The target was an XRE family transcriptional regulator from Campylobacter, possibly a single domain of the protein, and the binder was an antibody Fv.

Target sequence: MEMIEFEEVLKKTELTKRDFSGLTGVAYQTIINWGSTNKIPPWVSSWLQNYIKSKSYERVKNEVLDIEGIKGD

Starting design: VH: QVQLQQWGAGLLKPSETLSLTCGVYGESYSGVYYSWVRQPPGKRLEWIGEIFSTGTTLYHPSLKSRVTISLDMSKNQFSLNLTSVTAADTAVYFCARSEIGLRPGLGPWGQGTLVTVSS VL: DIQMTQSPSFVSASVGDRVTITCRASQGVGKRVAWYQQKPGKAPKLVIYAASNLESGVPSRFSGSGSGTEFTLTISSLQPEDFATYYCQHTYNEVSFGQGTKLEIK

The predicted pose of the binder on its target:
Amino acid sequence: MEMIEFEEVLKKTELTKRDFSGLTGVAYQTIINWGSTNKIPPWVSSWLQNYIKSKSYERVKNEVLDIEGIKGD
Amino acid sequence: QVQLQQWGAGLLKPSETLSLTCGVYGESYSGVYYSWVRQPPGKRLEWIGEIFSTGTTLYHPSLKSRVTISLDMSKNQFSLNLTSVTAADTAVYFCARSEIGLRPGLGPWGQGTLVTVSS
Amino acid sequence: DIQMTQSPSFVSASVGDRVTITCRASQGVGKRVAWYQQKPGKAPKLVIYAASNLESGVPSRFSGSGSGTEFTLTISSLQPEDFATYYCQHTYNEVSFGQGTKLEIK
Repeated sequence: MEMIEFEEVLKKTELTKRDFSGLTGVAYQTIINWGSTNKIPPWVSSWLQNYIKSKSYERVKNEVLDIEGIKGD
Repeated sequence: QVQLQQWGAGLLKPSETLSLTCGVYGESYSGVYYSWVRQPPGKRLEWIGEIFSTGTTLYHPSLKSRVTISLDMSKNQFSLNLTSVTAADTAVYFCARSEIGLRPGLGPWGQGTLVTVSS
Repeated sequence: DIQMTQSPSFVSASVGDRVTITCRASQGVGKRVAWYQQKPGKAPKLVIYAASNLESGVPSRFSGSGSGTEFTLTISSLQPEDFATYYCQHTYNEVSFGQGTKLEIK
């Protein structure tokens, strides 16, 4: 995964590098250093893809819960 | 609803370590930032740093060498340590909470603690 | 790091006036901006989150707008209880606050 691609996916998911650091437990400086080394670990692409799927699922679930009058699940 | 209460010593001598604790009450969510913010008398708010509920930290670059923020999940508390204080560290210190995602604003806040570093 | 610059630093206005406060980020932050009201001796209170969303319990005379680098907070009809200092904040990378805008009621 290239750094440009990583940044584009972060923008599309409304995540910052700060948010990614918090969610994954990767130190923020390590993420910043990926831009300097252009060496993004292979797992990052898979993690982001699964995050996108999880967010799509939550949107559909919440729409169903709102229609049924059920909230906060 | 989540509430924050803070405590710690408010009067320090130069070179001492500032140590503050924030108790978190009613927390039920895990995607959370716990933050420290300070405000020198008559000046702007200054973000110090944060700890995410997973333990990952981020600090303001100008303070990074002196700051440690820690999370104790067993006590539902997080803390600020700031080493080698000077008069420039005199401020009201606040703890605060925010959630990850689209609602990133800081709230609720602790009540604030005035920390005075004597000259 | 990303700097937040507020203008004006000081506003003197009458009850009923429309007040607009501007915040500029040194680089793009999307919509990750919050606005706070702070009264003397109190913790800040969240007014606006995600650039334009009104926090629960905040009067509807408050509104926010902007994206990228330019953001505004507007009070459509100033009330006596709106006397305070207002701060913008970004949460894009390293959290940073603007220098504040002190609002006084004539």

The site comprised helical residues K17, R18, D19, S21, G22, L23, Y28 and K55, and loop residues E14, L15, T16, G25 and V26. Binder residues are marked VH or VL and numbered sequentially along each chain; unmarked residues belong to the target. All structures and binding outcomes were computed, and none was checked by experiment.

At the start, R18 formed a salt bridge with VH E50 and lay against VH Y33 and VH L58. VH F52 covered G22 and L23, while VL R32 paired with D19. Each variant was built on the incumbent, the best design so far, and compared with it.

The first variant, VH L58Y/VL E94L, appeared in the model to leave binding unaffected. In CDR-H2, VH L58 had rested on R18 and Y28, while VL E94 in CDR-L3 had only grazed Y28. Neither replacement could be placed reliably, and the starting design stayed.

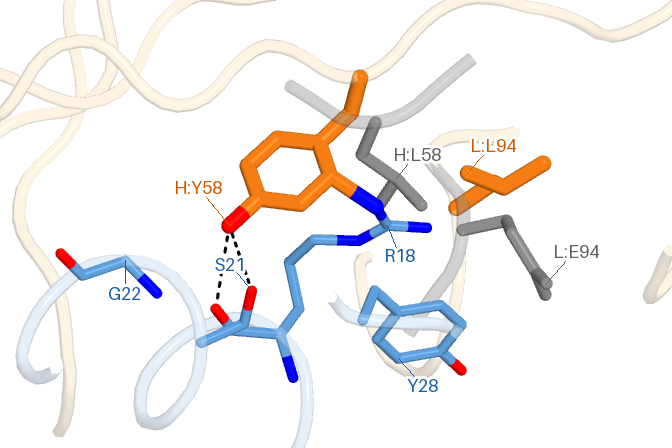
VH L58Y/VL E94L near R18, S21, G22 and Y28, with old side chains gray, new ones orange and target residues blue. Throughout, dashed lines are the polar contacts of just the one model drawn; the discussion ignores those that don't recur across predictions.

With VH Y33M/F52L, predicted binding deteriorated. VH Y33 in CDR-H1 had hydrogen-bonded to D19 and the R18 backbone, and VH F52 in CDR-H2 had covered G22 and L23. The new pose was too uncertain to show which mutation mattered, and both were dropped.

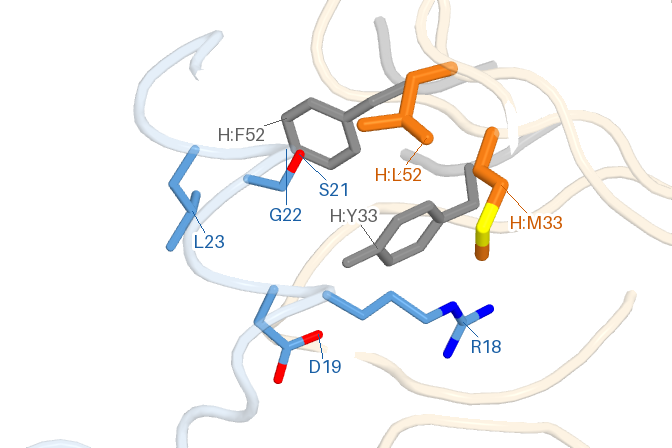
VH Y33M/F52L beside R18, D19, G22 and L23.

Modelled binding after VH F52Y/I100V was about the same. The tyrosine still covered G22 and L23, and the valine in CDR-H3 still met D19 and L23. These conservative changes seemed to preserve the fit without adding to it, and were not kept.

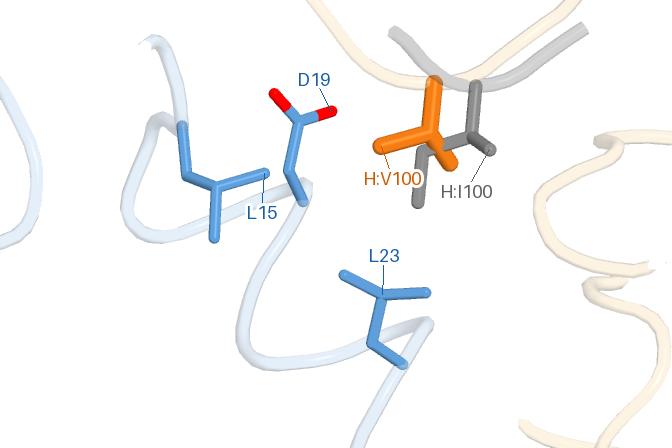
VH I100V with L15, D19 and L23.

The predicted effect of VH T56V/L102P was favorable, making it the incumbent. VH T56 in CDR-H2 had only skirted S21, G25 and V26, whereas valine settled against G25. Proline in CDR-H3 retained the leucine's contact with E14. Valine may have suited the glycine surface, and proline may have stiffened its loop, but their contributions were not separated.

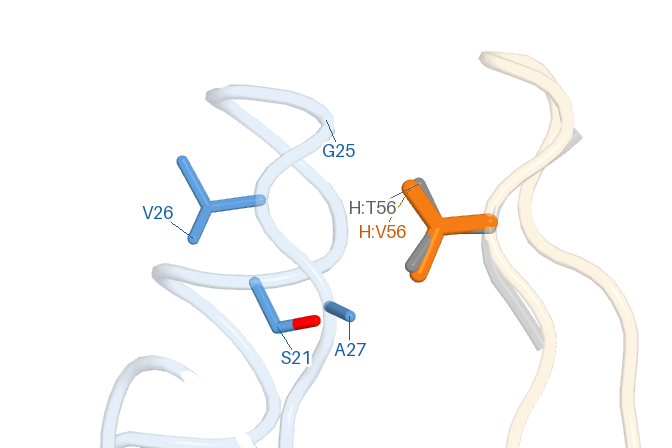
VH T56V beside S21, G25, V26 and A27.

Next to the incumbent, VH G31E/VL T91D was predicted to bind better, and both mutations were carried forward. VH G31 in CDR-H1 had made no lasting contact; glutamate reached L23 and formed a salt bridge with K55. In CDR-L3, aspartate kept the threonine's backbone hydrogen bond to R18 and added a salt bridge to it. Each acid thus met a basic partner, a plausible source of the joint gain.

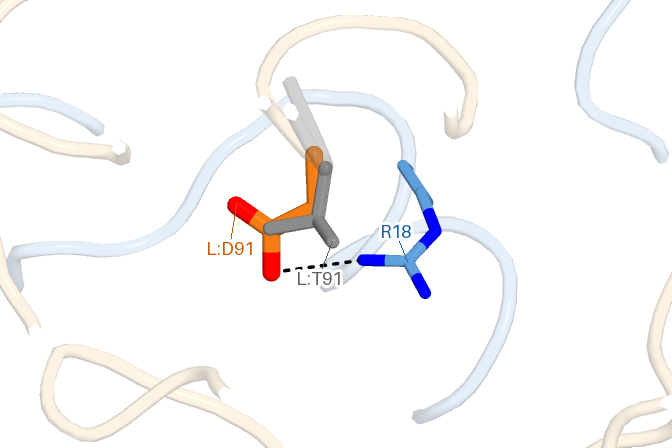
VL T91D with R18.

VL V29I appeared to leave modelled binding unchanged and was set aside. Neither side chain at this CDR-L1 position engaged the target. Elsewhere, the VL R32 salt bridge to D19 and the VL D91 backbone hydrogen bond to R18 disappeared without evident cost.

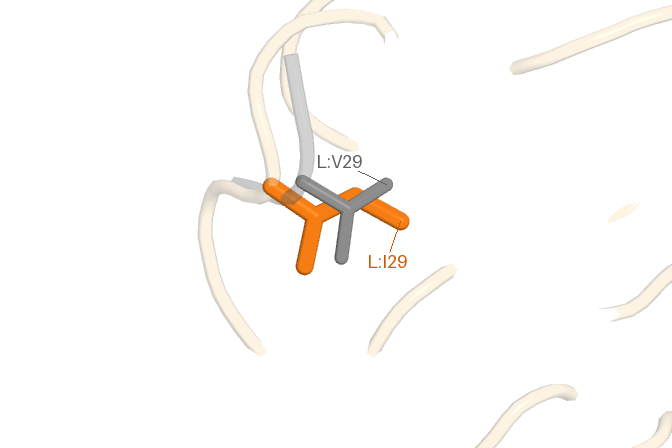
VL V29I, with no target residue close enough to draw.

With VH E31K, predicted binding held steady. Lysine lost the salt bridge to K55 but still lay against L23. Tolerance of a charge reversal suggested that this bridge contributed little. The glutamate was retained.

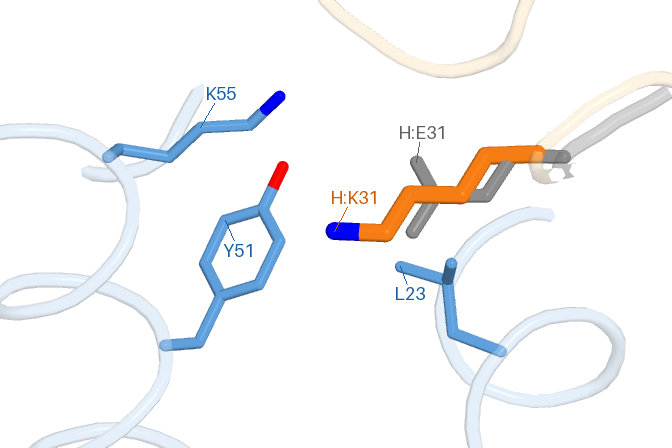
VH E31K near L23, Y51 and K55.

Computed binding after VL R32G was weaker, so the arginine stayed. From CDR-L1 it had hydrogen-bonded to the E14 backbone, leaned on T16 and paired with D19, although it sat near the like-charged R18. Glycine did none of this, and VH L58 also lost R18. Since the D19 bridge had vanished harmlessly before, the E14 and T16 contacts probably mattered more.

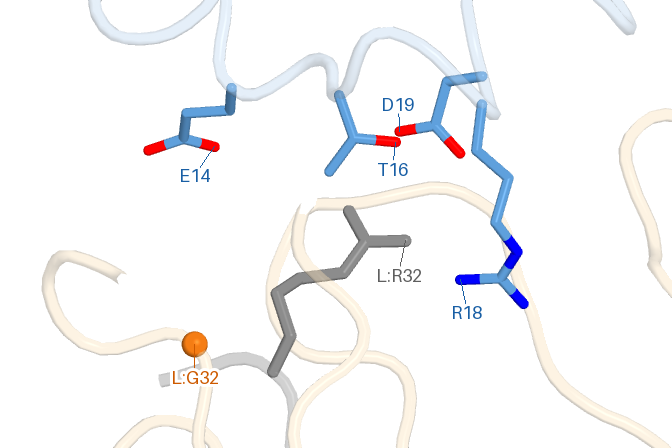
VL R32G with E14, T16, R18 and D19.

For VH L58Y alone, the predicted effect was neutral. Tyrosine rested on R18 and Y28 as leucine had, so the ring apparently added little. VH V56 gained contact with G22, while VL R32 lost both its D19 bridge and its closeness to R18. The incumbent stood.

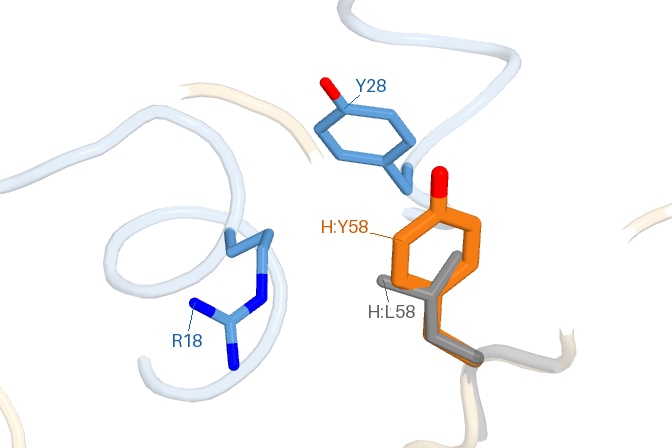
VH L58Y against R18 and Y28.

The VL N93F variant was expected to bind about as well as the incumbent and was not adopted. Like the asparagine, phenylalanine in CDR-L3 only brushed R18 and Y28, so its bulk found no new packing. VL D91 lost its backbone hydrogen bond to R18.

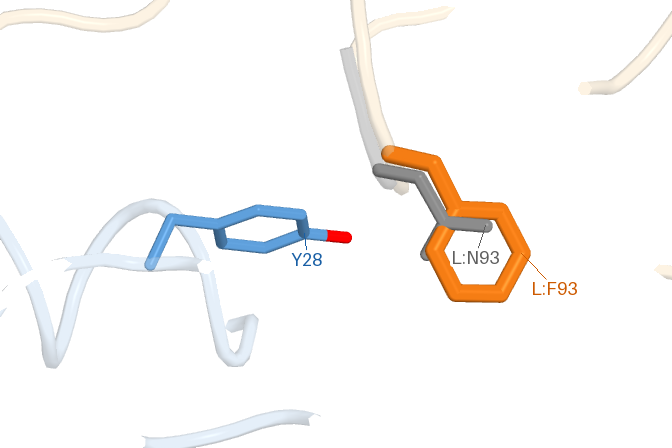
VL N93F near Y28.

In the model, VH V56E/L58A appeared to impair binding, and it was discarded. Glutamate still touched G25, while alanine kept R18 but lost Y28. VH Y33 stopped packing against R18, although VL N93 gained a backbone hydrogen bond there. A charge with no partner beside G25 may have been costly, but neither mutation was tested alone.

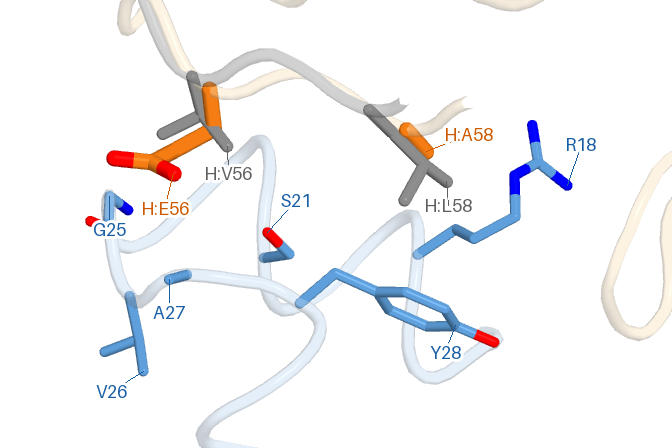
VH V56E/L58A near R18, G25, V26 and Y28.

With VH Y33M alone, predicted binding improved, giving a new incumbent. Methionine stayed against R18 but gave up the tyrosine's hydrogen bonds to R18 and D19. VH T54 gained contact with G25 and VH I100 with G22, while VH F52 lost L23. The flexible side chain perhaps let neighboring loops settle closer. This cast suspicion on VH F52L in the earlier pair, though the background had since changed.

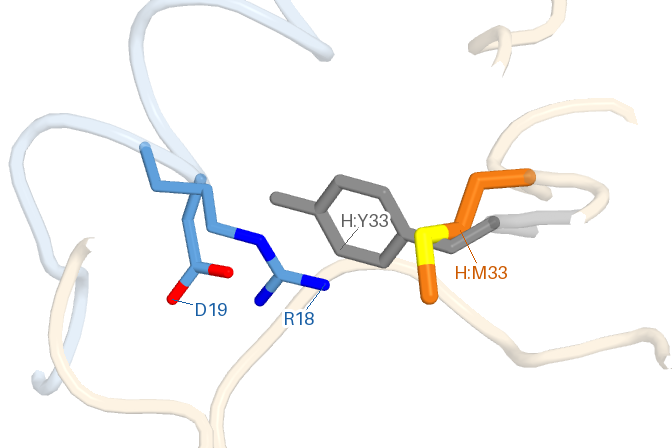
VH Y33M with R18 and D19.

Modelled binding after VH G101Y/VL N93V was weaker, and neither mutation was kept. VH G101 in CDR-H3 had scarcely reached L15 and D19; tyrosine met K55 instead. VL N93, which by now hydrogen-bonded to the K17 and R18 backbone and rested on Y28, gave way to a valine with only marginal contact. VH F52 gained R18, but VH M33 lost it, and the recent G22 and G25 contacts disappeared. Either added bulk or lost hydrogen bonds could have been responsible.

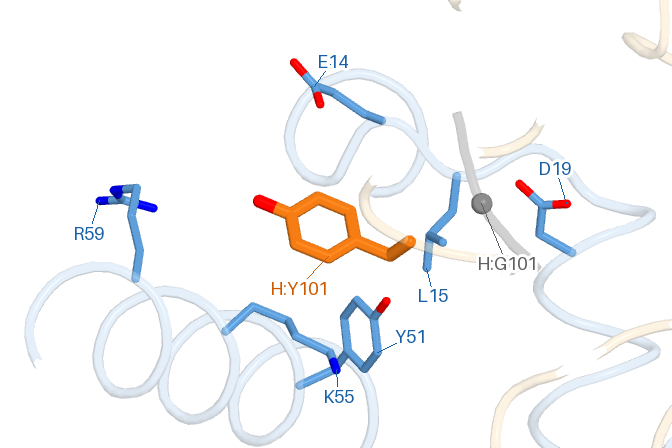
VH G101Y among L15, D19, Y51 and K55.

The predicted effect of VH I100V alone was negligible. The shorter valine kept D19 and L23 but no longer reached G22, suggesting that this last contact was dispensable. Isoleucine remained.

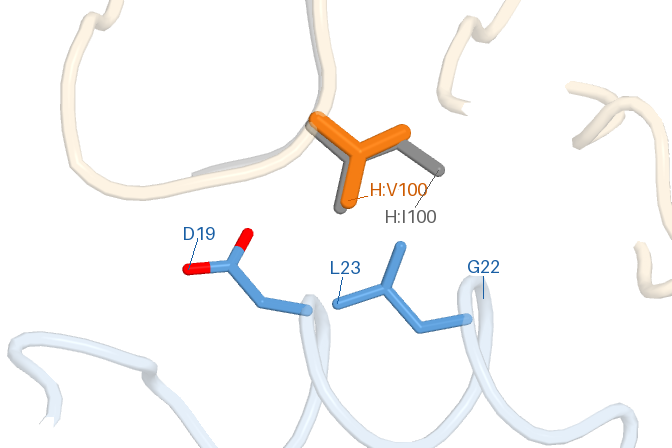
VH I100V with D19, G22 and L23.

Next to the incumbent, VH V56F was predicted to bind far worse and was rejected. The ring lay against A27 instead of G25. VH T54 lost both its hydrogen bond to the G22 backbone and its G25 contact, and VH E31 lost its K55 bridge. Phenylalanine was probably too large here and displaced CDR-H2.

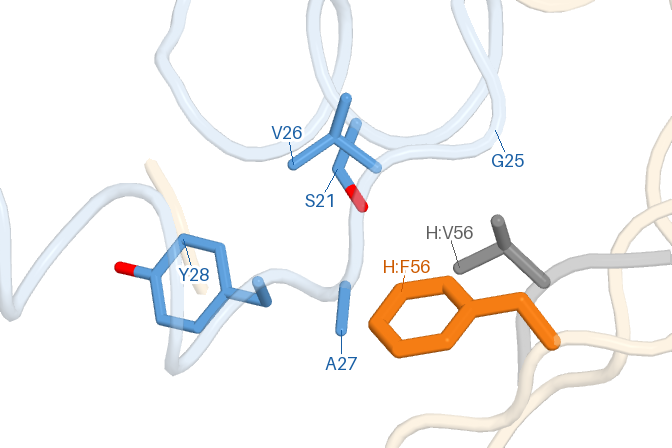
VH V56F near G25, V26, A27 and Y28.

VH L58N appeared to enhance modelled binding and became the incumbent. Leucine had packed against R18 and Y28, whereas asparagine hardly touched either. The contacts did not explain the gain.

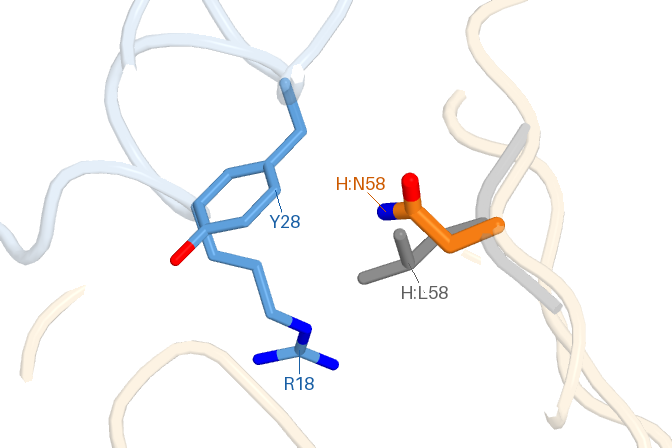
VH L58N with R18 and Y28.

With VH S28P, predicted binding held steady. Neither serine nor proline at this CDR-H1 position made lasting contact with the target, and the serine stayed.

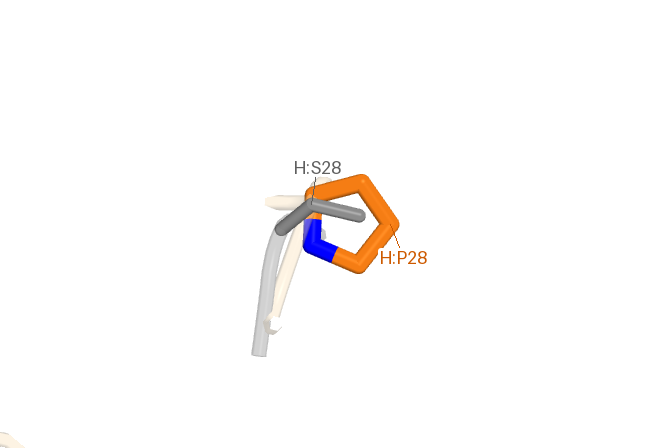
VH S28P, with no target residue close enough to draw.

The best design overall carried VH G31E/Y33M/T56V/L58N/L102P and VL T91D. It was predicted to bind far better than the start, with moderate confidence in the modelled interface.

Final design: VH: QVQLQQWGAGLLKPSETLSLTCGVYGESYSEVMYSWVRQPPGKRLEWIGEIFSTGVTNYHPSLKSRVTISLDMSKNQFSLNLTSVTAADTAVYFCARSEIGPRPGLGPWGQGTLVTVSS VL: DIQMTQSPSFVSASVGDRVTITCRASQGVGKRVAWYQQKPGKAPKLVIYAASNLESGVPSRFSGSGSGTEFTLTISSLQPEDFATYYCQHDYNEVSFGQGTKLEIK

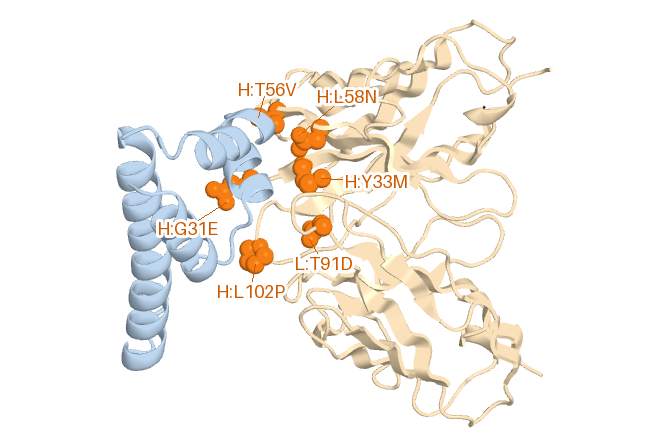
The final complex, with the target pale blue, the binder pale orange and side chains that differ from the start as orange spheres.

Overall, the predictions favored surrounding R18 with acids at VH 50 and VL 91, a flexible methionine at VH 33, and backbone hydrogen bonds from VL N93. They favored arginine at VL 32 to reach E14, T16 and D19, with VL Y92 and VH P102 also lying along that loop. The G22, L23 and G25 surface suited an aromatic ring at VH 52, threonine at VH 54, a small nonpolar residue at VH 56, and isoleucine or valine at VH 100. Asparagine was preferred at VH 58, while the charge at VH 31 mattered little.

The predictions argued most clearly against a bulky ring at VH 56 and against removing the VL 32 side chain. Glutamate at VH 56, alanine at VH 58, leucine at VH 52, tyrosine at VH 101 and valine at VL 93 were also suspect, though each was tested only in a pair.